Designing a minibinder against a Bradyrhizobium nuclear transport factor 2 family protein

The surface covered by the binder was a largely nonpolar patch of this nuclear transport factor 2 family protein, assembled from loops, strands and part of a helix, with some charged and polar side chains alongside. All structures and outcomes below are computed predictions, untested by experiment.

Target sequence: MVGVNDIVVRYLAAWNEQDAKRRRDLIAATWTEDGTYVDRVRDGRGHDAIDGMIAKAQGQFPGYRLNLASGIEAHHDYVRFSWVAGATADAPLYIKGTDFAVIADDGRIKSVVGFVDAAPAPAAR

Starting binder, 65 residues: MKLSPEEFYDLIQAFADLVYEARKGSKKALDLPEEKLREVLEFGRRYYGEKAYRKVKNFVKRMRR

Here is the predicted structure of the unmutated complex.
């Protein structure tokens, strides 16, 4: 039986996975067939759209990785967690956000809504 | 000066779109009005990083907008 921590870890792994085949496997294990993701600038419904959305984001922010930045709070079918997206020395920007997920009966994600939490400090010189 | 998280995210994402389009060699990113493009480029230099900024700036100059 999949716990909520495992779902969130797999969700973040899908965002971080650069291999297209492995990423599709992670997406299928993470979202329901018509599952969704929405934030201020990007969205996707269904596994194909979610995969394309993630692949584009990886091209927009090469070398960035998402890491869990908070505990995971969950009750009923709802989950909330915060993350930080960080980069290499060439792109020192760190983006922080909070995602809210709804879990389907089969333990996969039905929907995610994401928010950006704070503006980072300007990059050094 | 004091950008909301939403304003920051919109600007950094706009610059990131230029990164993506520059990597693809696409002209689509040049649809921005010139004043907005200048703002996005300056933001990218300050917040995203100098190396990426230079690549995007050179790409934009080649495509002229």
């Amino acid at each position: 039986m999949v716990g909520v921590n495992d779902i969130v870890v797999r969700y973040l792994a899908a965002w971080n996975e650069q291999d297209a085949k492995r990423r599709r496997d992670l997406i299928a294990a993470t979202w329901t067939e018509d599952g969704t993701y929405v934030d201020r600038v990007r969205d996707g419904r269904g596994h194909d759209a979610i995969d394309g959305m993630i692949a584009k984001a990886q091209g927009q922010f090469p070398g960035y990785r998402l890491n869990l930045a908070s505990g995971i709070e969950a009750h009923h079918d709802y989950v909330r967690f915060s993350w930080v997206a960080g980069a290499t020395a060439d792109a020192p920007l760190y983006i922080k956000g909070t995602d809210f997920a709804v879990i389907a009966d089969d333990g996969r994600i039905k929907s995610v809504v994401g928010f950006v939490d704070a503006a980072p400090a300007p990059a050094a010189r | 000066m004091k950008l909301s998280p939403e304003e920051f995210y919109d600007l950094i994402q706009a610059f990131a779109d230029l990164v993506y389009e520059a990597r693809k060699g696409s002209k689509k990113a040049l649809d921005l009005p010139e004043e907005k493009l200048r703002e996005v480029l300056e933001f990218g230099r300050r917040y995203y990083g100098e190396k990426a900024y230079r690549k995007v700036k050179n790409f934009v100059k080649r495509m002229r907008r």

The binder's first helix lay across the patch, from the target's Arg40 and Val41 past Leu93 to Gln60 and Phe61, and the end of its second helix also made contact. Every substitution was made in the binder, starting from the running best.

1. Here Gln13 to Leu, Tyr20 to Thr and Arg23 to Gln, all in the first helix, sharply lowered predicted binding. Gln13 had touched the target's Val41 and Phe61 and hydrogen-bonded to Arg42, Tyr20 had covered its Lys56, Gly59 and Gln60, and Arg23 had met its Pro62. The variant could not be placed reliably, so the cause remained unclear.

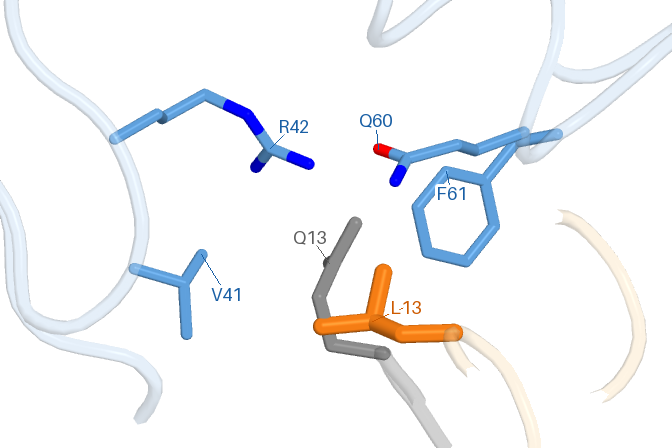
Gln13 to Leu near the target's Val41, Arg42, Gln60 and Phe61, with the old side chain gray, the new one orange and target residues blue. In every panel, a dashed line is a polar contact in that particular model; the description keeps to bonds found in a majority of the models.

2. Upon changing Tyr9 to Trp, Ile12 to Trp and Tyr47 to Met, the complex was predicted to form less readily. The original residues had rested on the target's Val41, Ile95 and Val116, on Leu93, and on Pro122, respectively. Two indoles on one face of the first helix may have been too bulky, but no dependable pose emerged to check this.

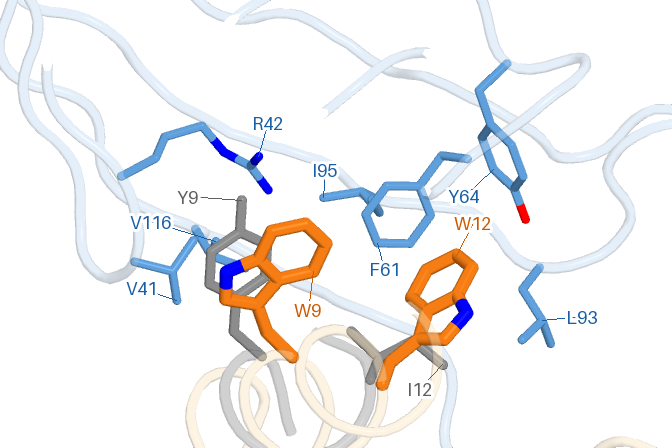
Tyr9 to Trp and Ile12 to Trp, with the target's Val41, Phe61, Leu93, Ile95 and Val116.

3. Leu3 to Met, Arg23 to Gln and Tyr47 to Leu likely made a looser binder than the running best. Leu3, in the opening loop, had no lasting target contact, whereas Arg23 and the second helix's Tyr47 each lay against a target proline. Those contacts may have mattered, though the variant's position was too uncertain to tell.

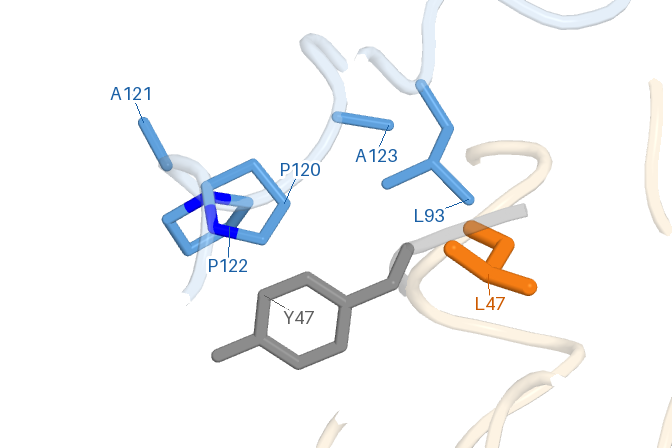
Tyr47 to Leu, overlaid on the starting pose, with the target's Leu93 and Pro120 through Ala123.

4. Adding Ile12 to Met and Arg23 to Pro was expected to make binding much weaker. The old side chains had met the target's Leu93 and Pro62, and again there was no convincing new pose. Proline lacks a backbone amide hydrogen and could have disturbed the first helix. The starting design remained the running best.

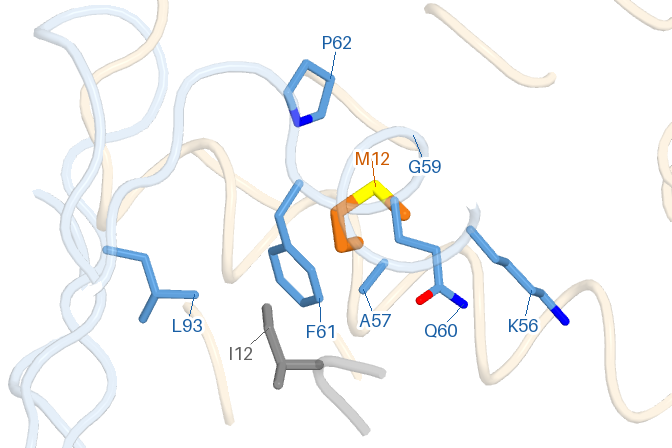
Ile12 to Met, overlaid on the starting pose, with the target's Gln60, Phe61, Pro62 and Leu93.

5. Here Pro5 to Glu and Tyr48 to Met raised predicted binding. In the first helix, Glu5 gave up the proline's contacts with the target's Asp117 and Ala118. In the second, Met48 lost the tyrosine's hydrogen bond to the target's Gln60 backbone but kept Phe61 and reached Leu93, perhaps because a flexible nonpolar chain fitted between them. The binder's Val19 also gained the target's Pro62, while its Tyr9 lost Arg42 and Ile95. Both substitutions were carried forward.

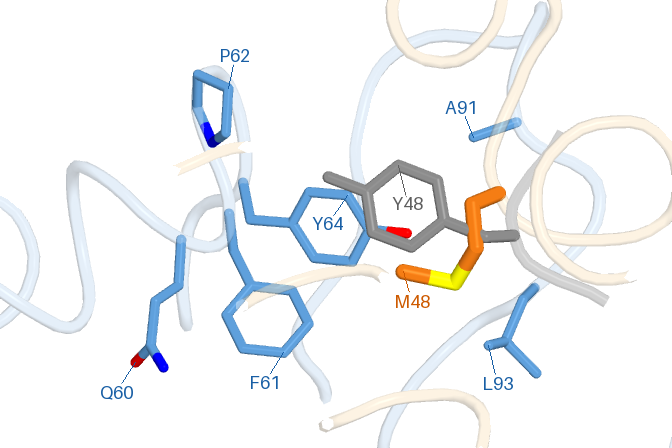
Tyr48 to Met among the target's Gln60, Phe61, Tyr64 and Leu93.

6. Upon changing Leu3 to Ile and Gln13 to Met, the modelled complex formed more readily. Position 3 stayed clear of the target. Gln13 by now lay only against the target's Val41, whereas Met13 spanned Val41 and Phe61, nonpolar partners that plausibly preferred a thioether to an amide. The binder's Tyr47 also regained the target's Pro122. This became the running best.

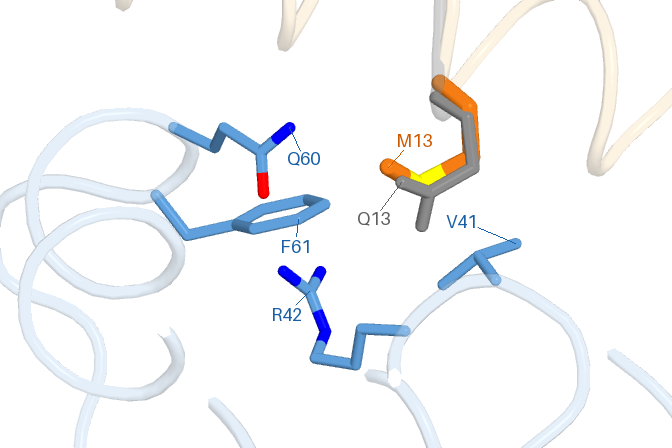
Gln13 to Met beside the target's Val41, Arg42, Gln60 and Phe61.

7. Met1 to Ser and Tyr9 to Phe likely made a tighter binder, and both were kept. Neither residue at the N-terminus engaged the target. Phe9 retained the tyrosine's contacts with the target's Arg40 and Val116 and added Val41. With the hydrogen bond to Arg42 already gone, removing the hydroxyl may have let the ring settle between the valines.

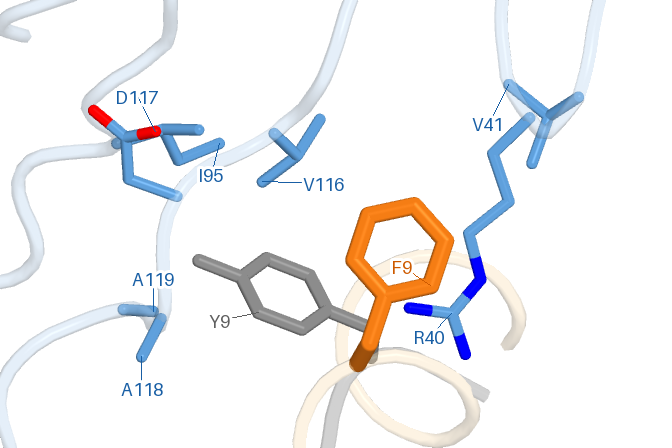
Tyr9 to Phe with the target's Arg40, Val41, Ile95 and Val116.

8. Adding Tyr47 to Arg and Gly49 to Asp was predicted to weaken binding. Tyr47 had rested on the target's Pro122 and shared a backbone hydrogen bond with Leu93, but Arg47 only grazed Leu93. In the following loop, Asp49 lost the glycine's faint contact with the target's Asp90, Ala91 and Pro92. Charged groups probably suited this mostly nonpolar edge poorly.

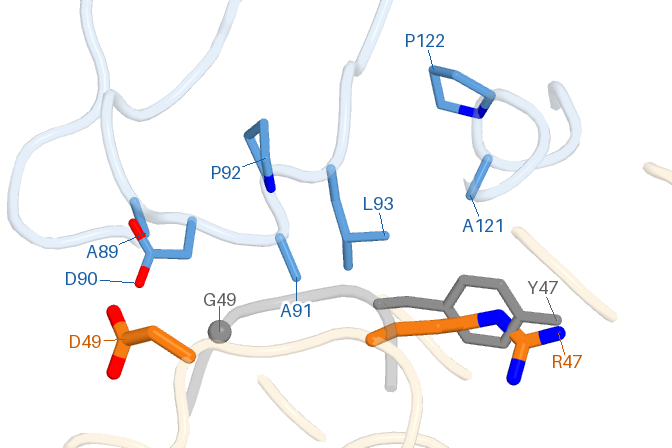
Tyr47 to Arg and Gly49 to Asp near the target's Asp90, Pro92, Leu93 and Pro122.

9. Here Ala16 to Ser and Tyr47 to Leu greatly lowered predicted binding. Ser16, midway along the first helix, met the target's Gln60 and Phe61 as alanine had. Leu47 kept the backbone hydrogen bond and lay against the target's Leu93 but no longer reached Pro122, and the binder's Phe8 lost Leu93. These modest shifts did not fully explain so large a drop.

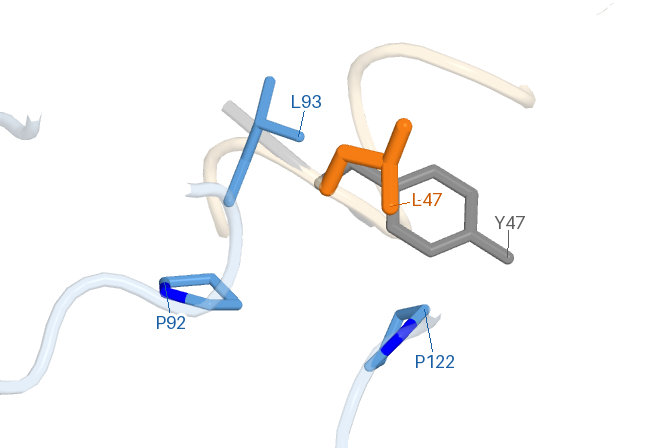
Tyr47 to Leu with the target's Pro92, Leu93 and Pro122.

10. Upon changing Phe9 to Tyr and Gly49 to Phe, the complex was computed to form less readily. Tyr9 kept the target's Val116 but exchanged Arg40 and Val41 for Ile95. Phe49 lay against the target's Ala91 and Pro92, yet the binder's Tyr47 lost its backbone hydrogen bond and Met48 lost the target's Phe61. The added ring may have displaced its neighbours, and a new salt bridge from Glu6 to the target's Arg40 did not rescue the design.

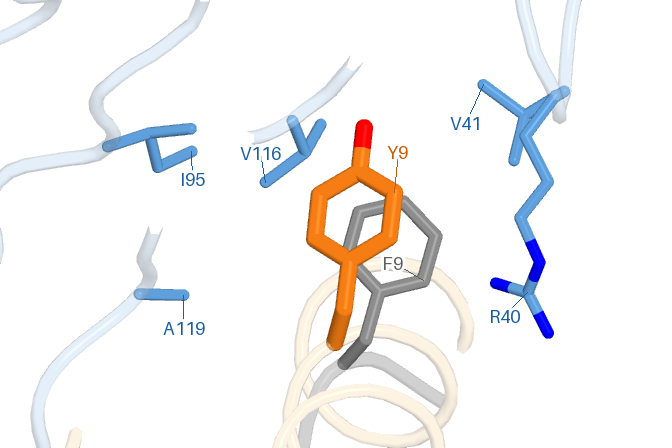
Phe9 to Tyr with the target's Arg40, Val41, Ile95 and Val116.

11. Ile12 to Phe, Ala16 to Gly and Ala29 to Met likely made a tighter binder than the running best. Phe12 kept the isoleucine's contacts with the target's Phe61 and Leu93 and extended to Ile95 and Pro120, apparently filling a nonpolar hollow. Gly16, one turn along, only brushed the target's Gln60 and Phe61 and may have made room. Met29, in a loop, stayed off the interface. Although Tyr47 lost its backbone hydrogen bond, the binder's Phe9 gained the target's Pro120. All three substitutions were retained, their separate contributions unresolved.

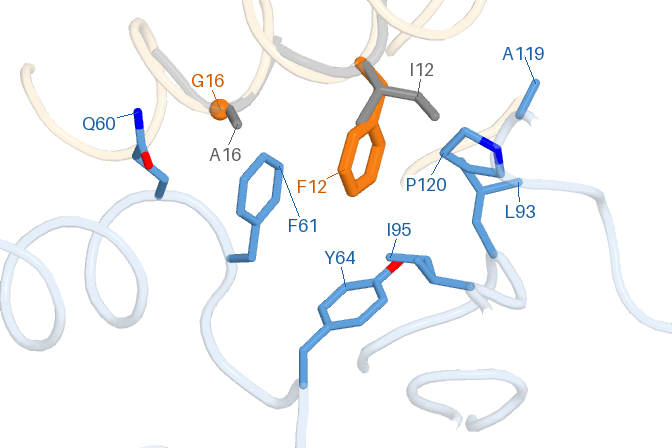
Ile12 to Phe and Ala16 to Gly with the target's Gln60, Phe61, Leu93, Ile95 and Pro120.

12. Adding Phe8 to Met and Met48 to Ile was expected to make binding weaker. Phe8, in the first helix, had rested on the target's Leu93 and Pro120, which Met8 scarcely reached. Ile48 held the target's Leu93 but lost Phe61. Both replacements were nonpolar, which suggested that shape and reach mattered too.

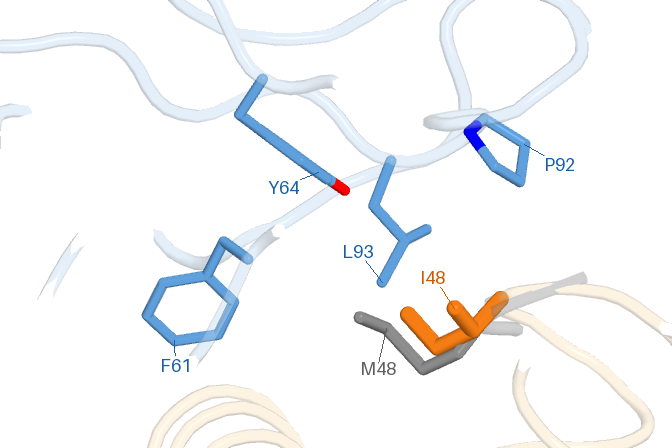
Met48 to Ile with the target's Phe61, Tyr64, Pro92 and Leu93.

13. Here Glu6 to Trp and Phe9 to Glu lowered predicted binding steeply. Trp6, early in the first helix, lost the glutamate's slight contact with the target's Arg40. Glu9 still met the target's Arg40, Val41 and Val116 but lost Pro120 and came close to Asp39. A carboxylate among valines and beside a like charge was probably costly.

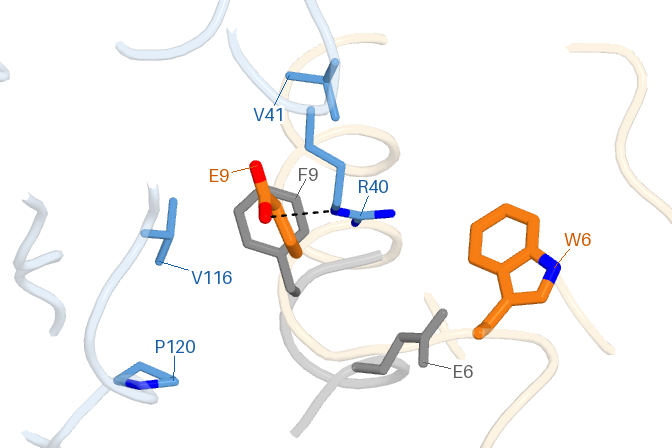
Phe9 to Glu and Glu6 to Trp with the target's Arg40, Val41, Val116 and Pro120.

14. Upon changing Phe9 to Leu and Met13 to Leu, the modelled complex formed less readily. Leu9 kept the target's Arg40, Val116 and Pro120, and Leu13 kept its Phe61, but both lost Val41. The shorter side chains seemed unable to cover that valine from either side.

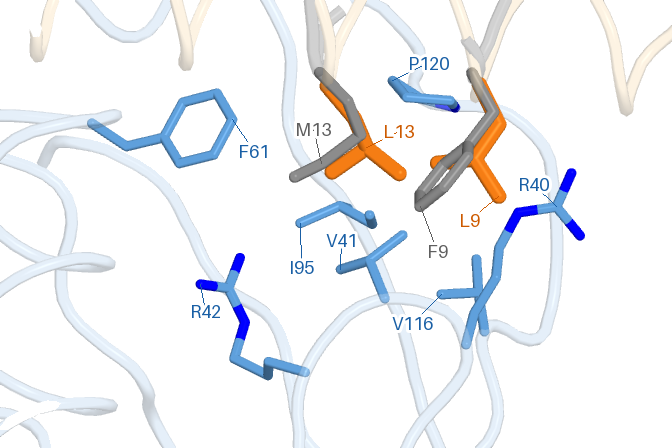
Phe9 to Leu and Met13 to Leu around the target's Arg40, Val41, Phe61 and Val116.

15. Asp10 to Trp and Val19 to Ser, both in the first helix, likely made a looser binder. Trp10 gave up a salt bridge to the target's Arg40 and found no new partner. Ser19 kept the target's Gln60 and hydrogen-bonded to the Gly59 backbone but lost Pro62. The new bond apparently did not repay the lost charge pairing and nonpolar contact.

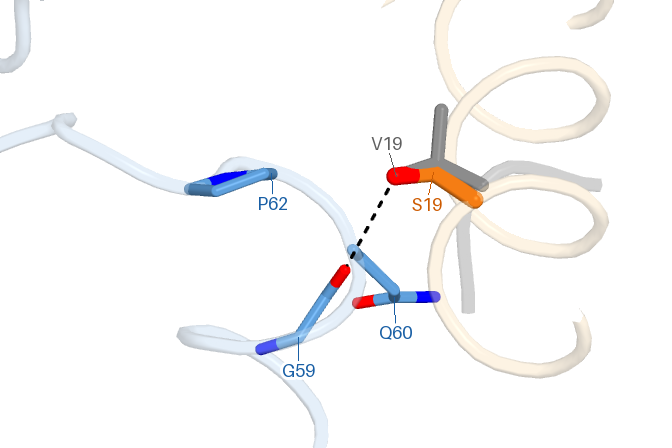
Val19 to Ser with the target's Gly59, Gln60 and Pro62.

16. Adding Phe12 to Leu and Tyr20 to Gln was predicted to weaken binding. Leu12 held the target's Phe61 but lost Leu93, Ile95 and Pro120, while Gln20 held its Gly59 but lost Lys56 and Gln60. At both sites, a flat ring probably covered surface that the smaller side chain could not.

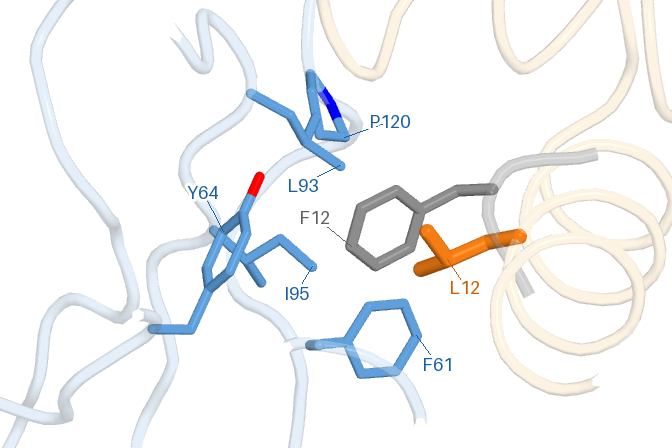
Phe12 to Leu with the target's Phe61, Leu93, Ile95 and Pro120.

The best design overall was design 11, which also carried the substitutions from designs 5, 6 and 7. Its interface was modelled confidently, and its predicted binding was far better than at the start.

Final binder: SKISEEEFFDLFMAFGDLVYEARKGSKKMLDLPEEKLREVLEFGRRYMGEKAYRKVKNFVKRMRR

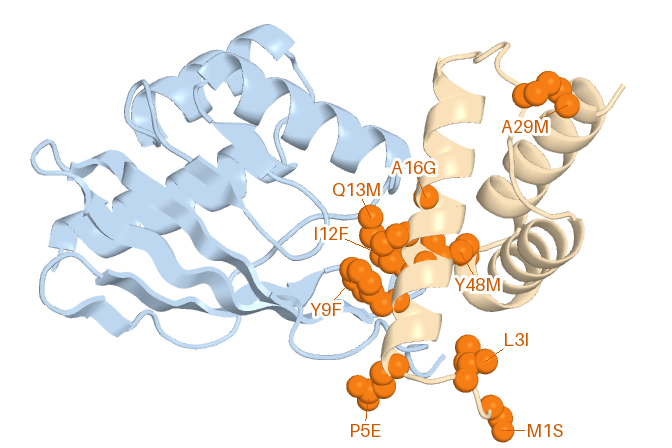
The final complex, with the target pale blue, the binder pale orange and side chains that differ from the start as orange spheres.

The predictions favored a continuous nonpolar face on the binder: Phe8 on the target's Leu93 and Pro120, Phe9 on Val41 and Val116, and Phe12 among Phe61, Leu93, Ile95 and Pro120. Long, flexible methionines at binder positions 13 and 48 linked the target's Phe61 to Val41 and Leu93, respectively, with a small residue at position 16 nearby. Around this core, they favored Val19 and Arg23 by the target's Pro62, Tyr20 along its helix, Tyr47 on its Pro122, Asp10 paired with its Arg40, and Asp17 hydrogen-bonded to its Gln60.

Since substitutions always came in groups, the warnings applied to combinations. The predictions disfavored designs with a negative charge at binder position 9, tryptophans at 9 and 12, branched replacements for the interface rings or methionines, proline at 23, or a charged or bulky residue in place of Gly49.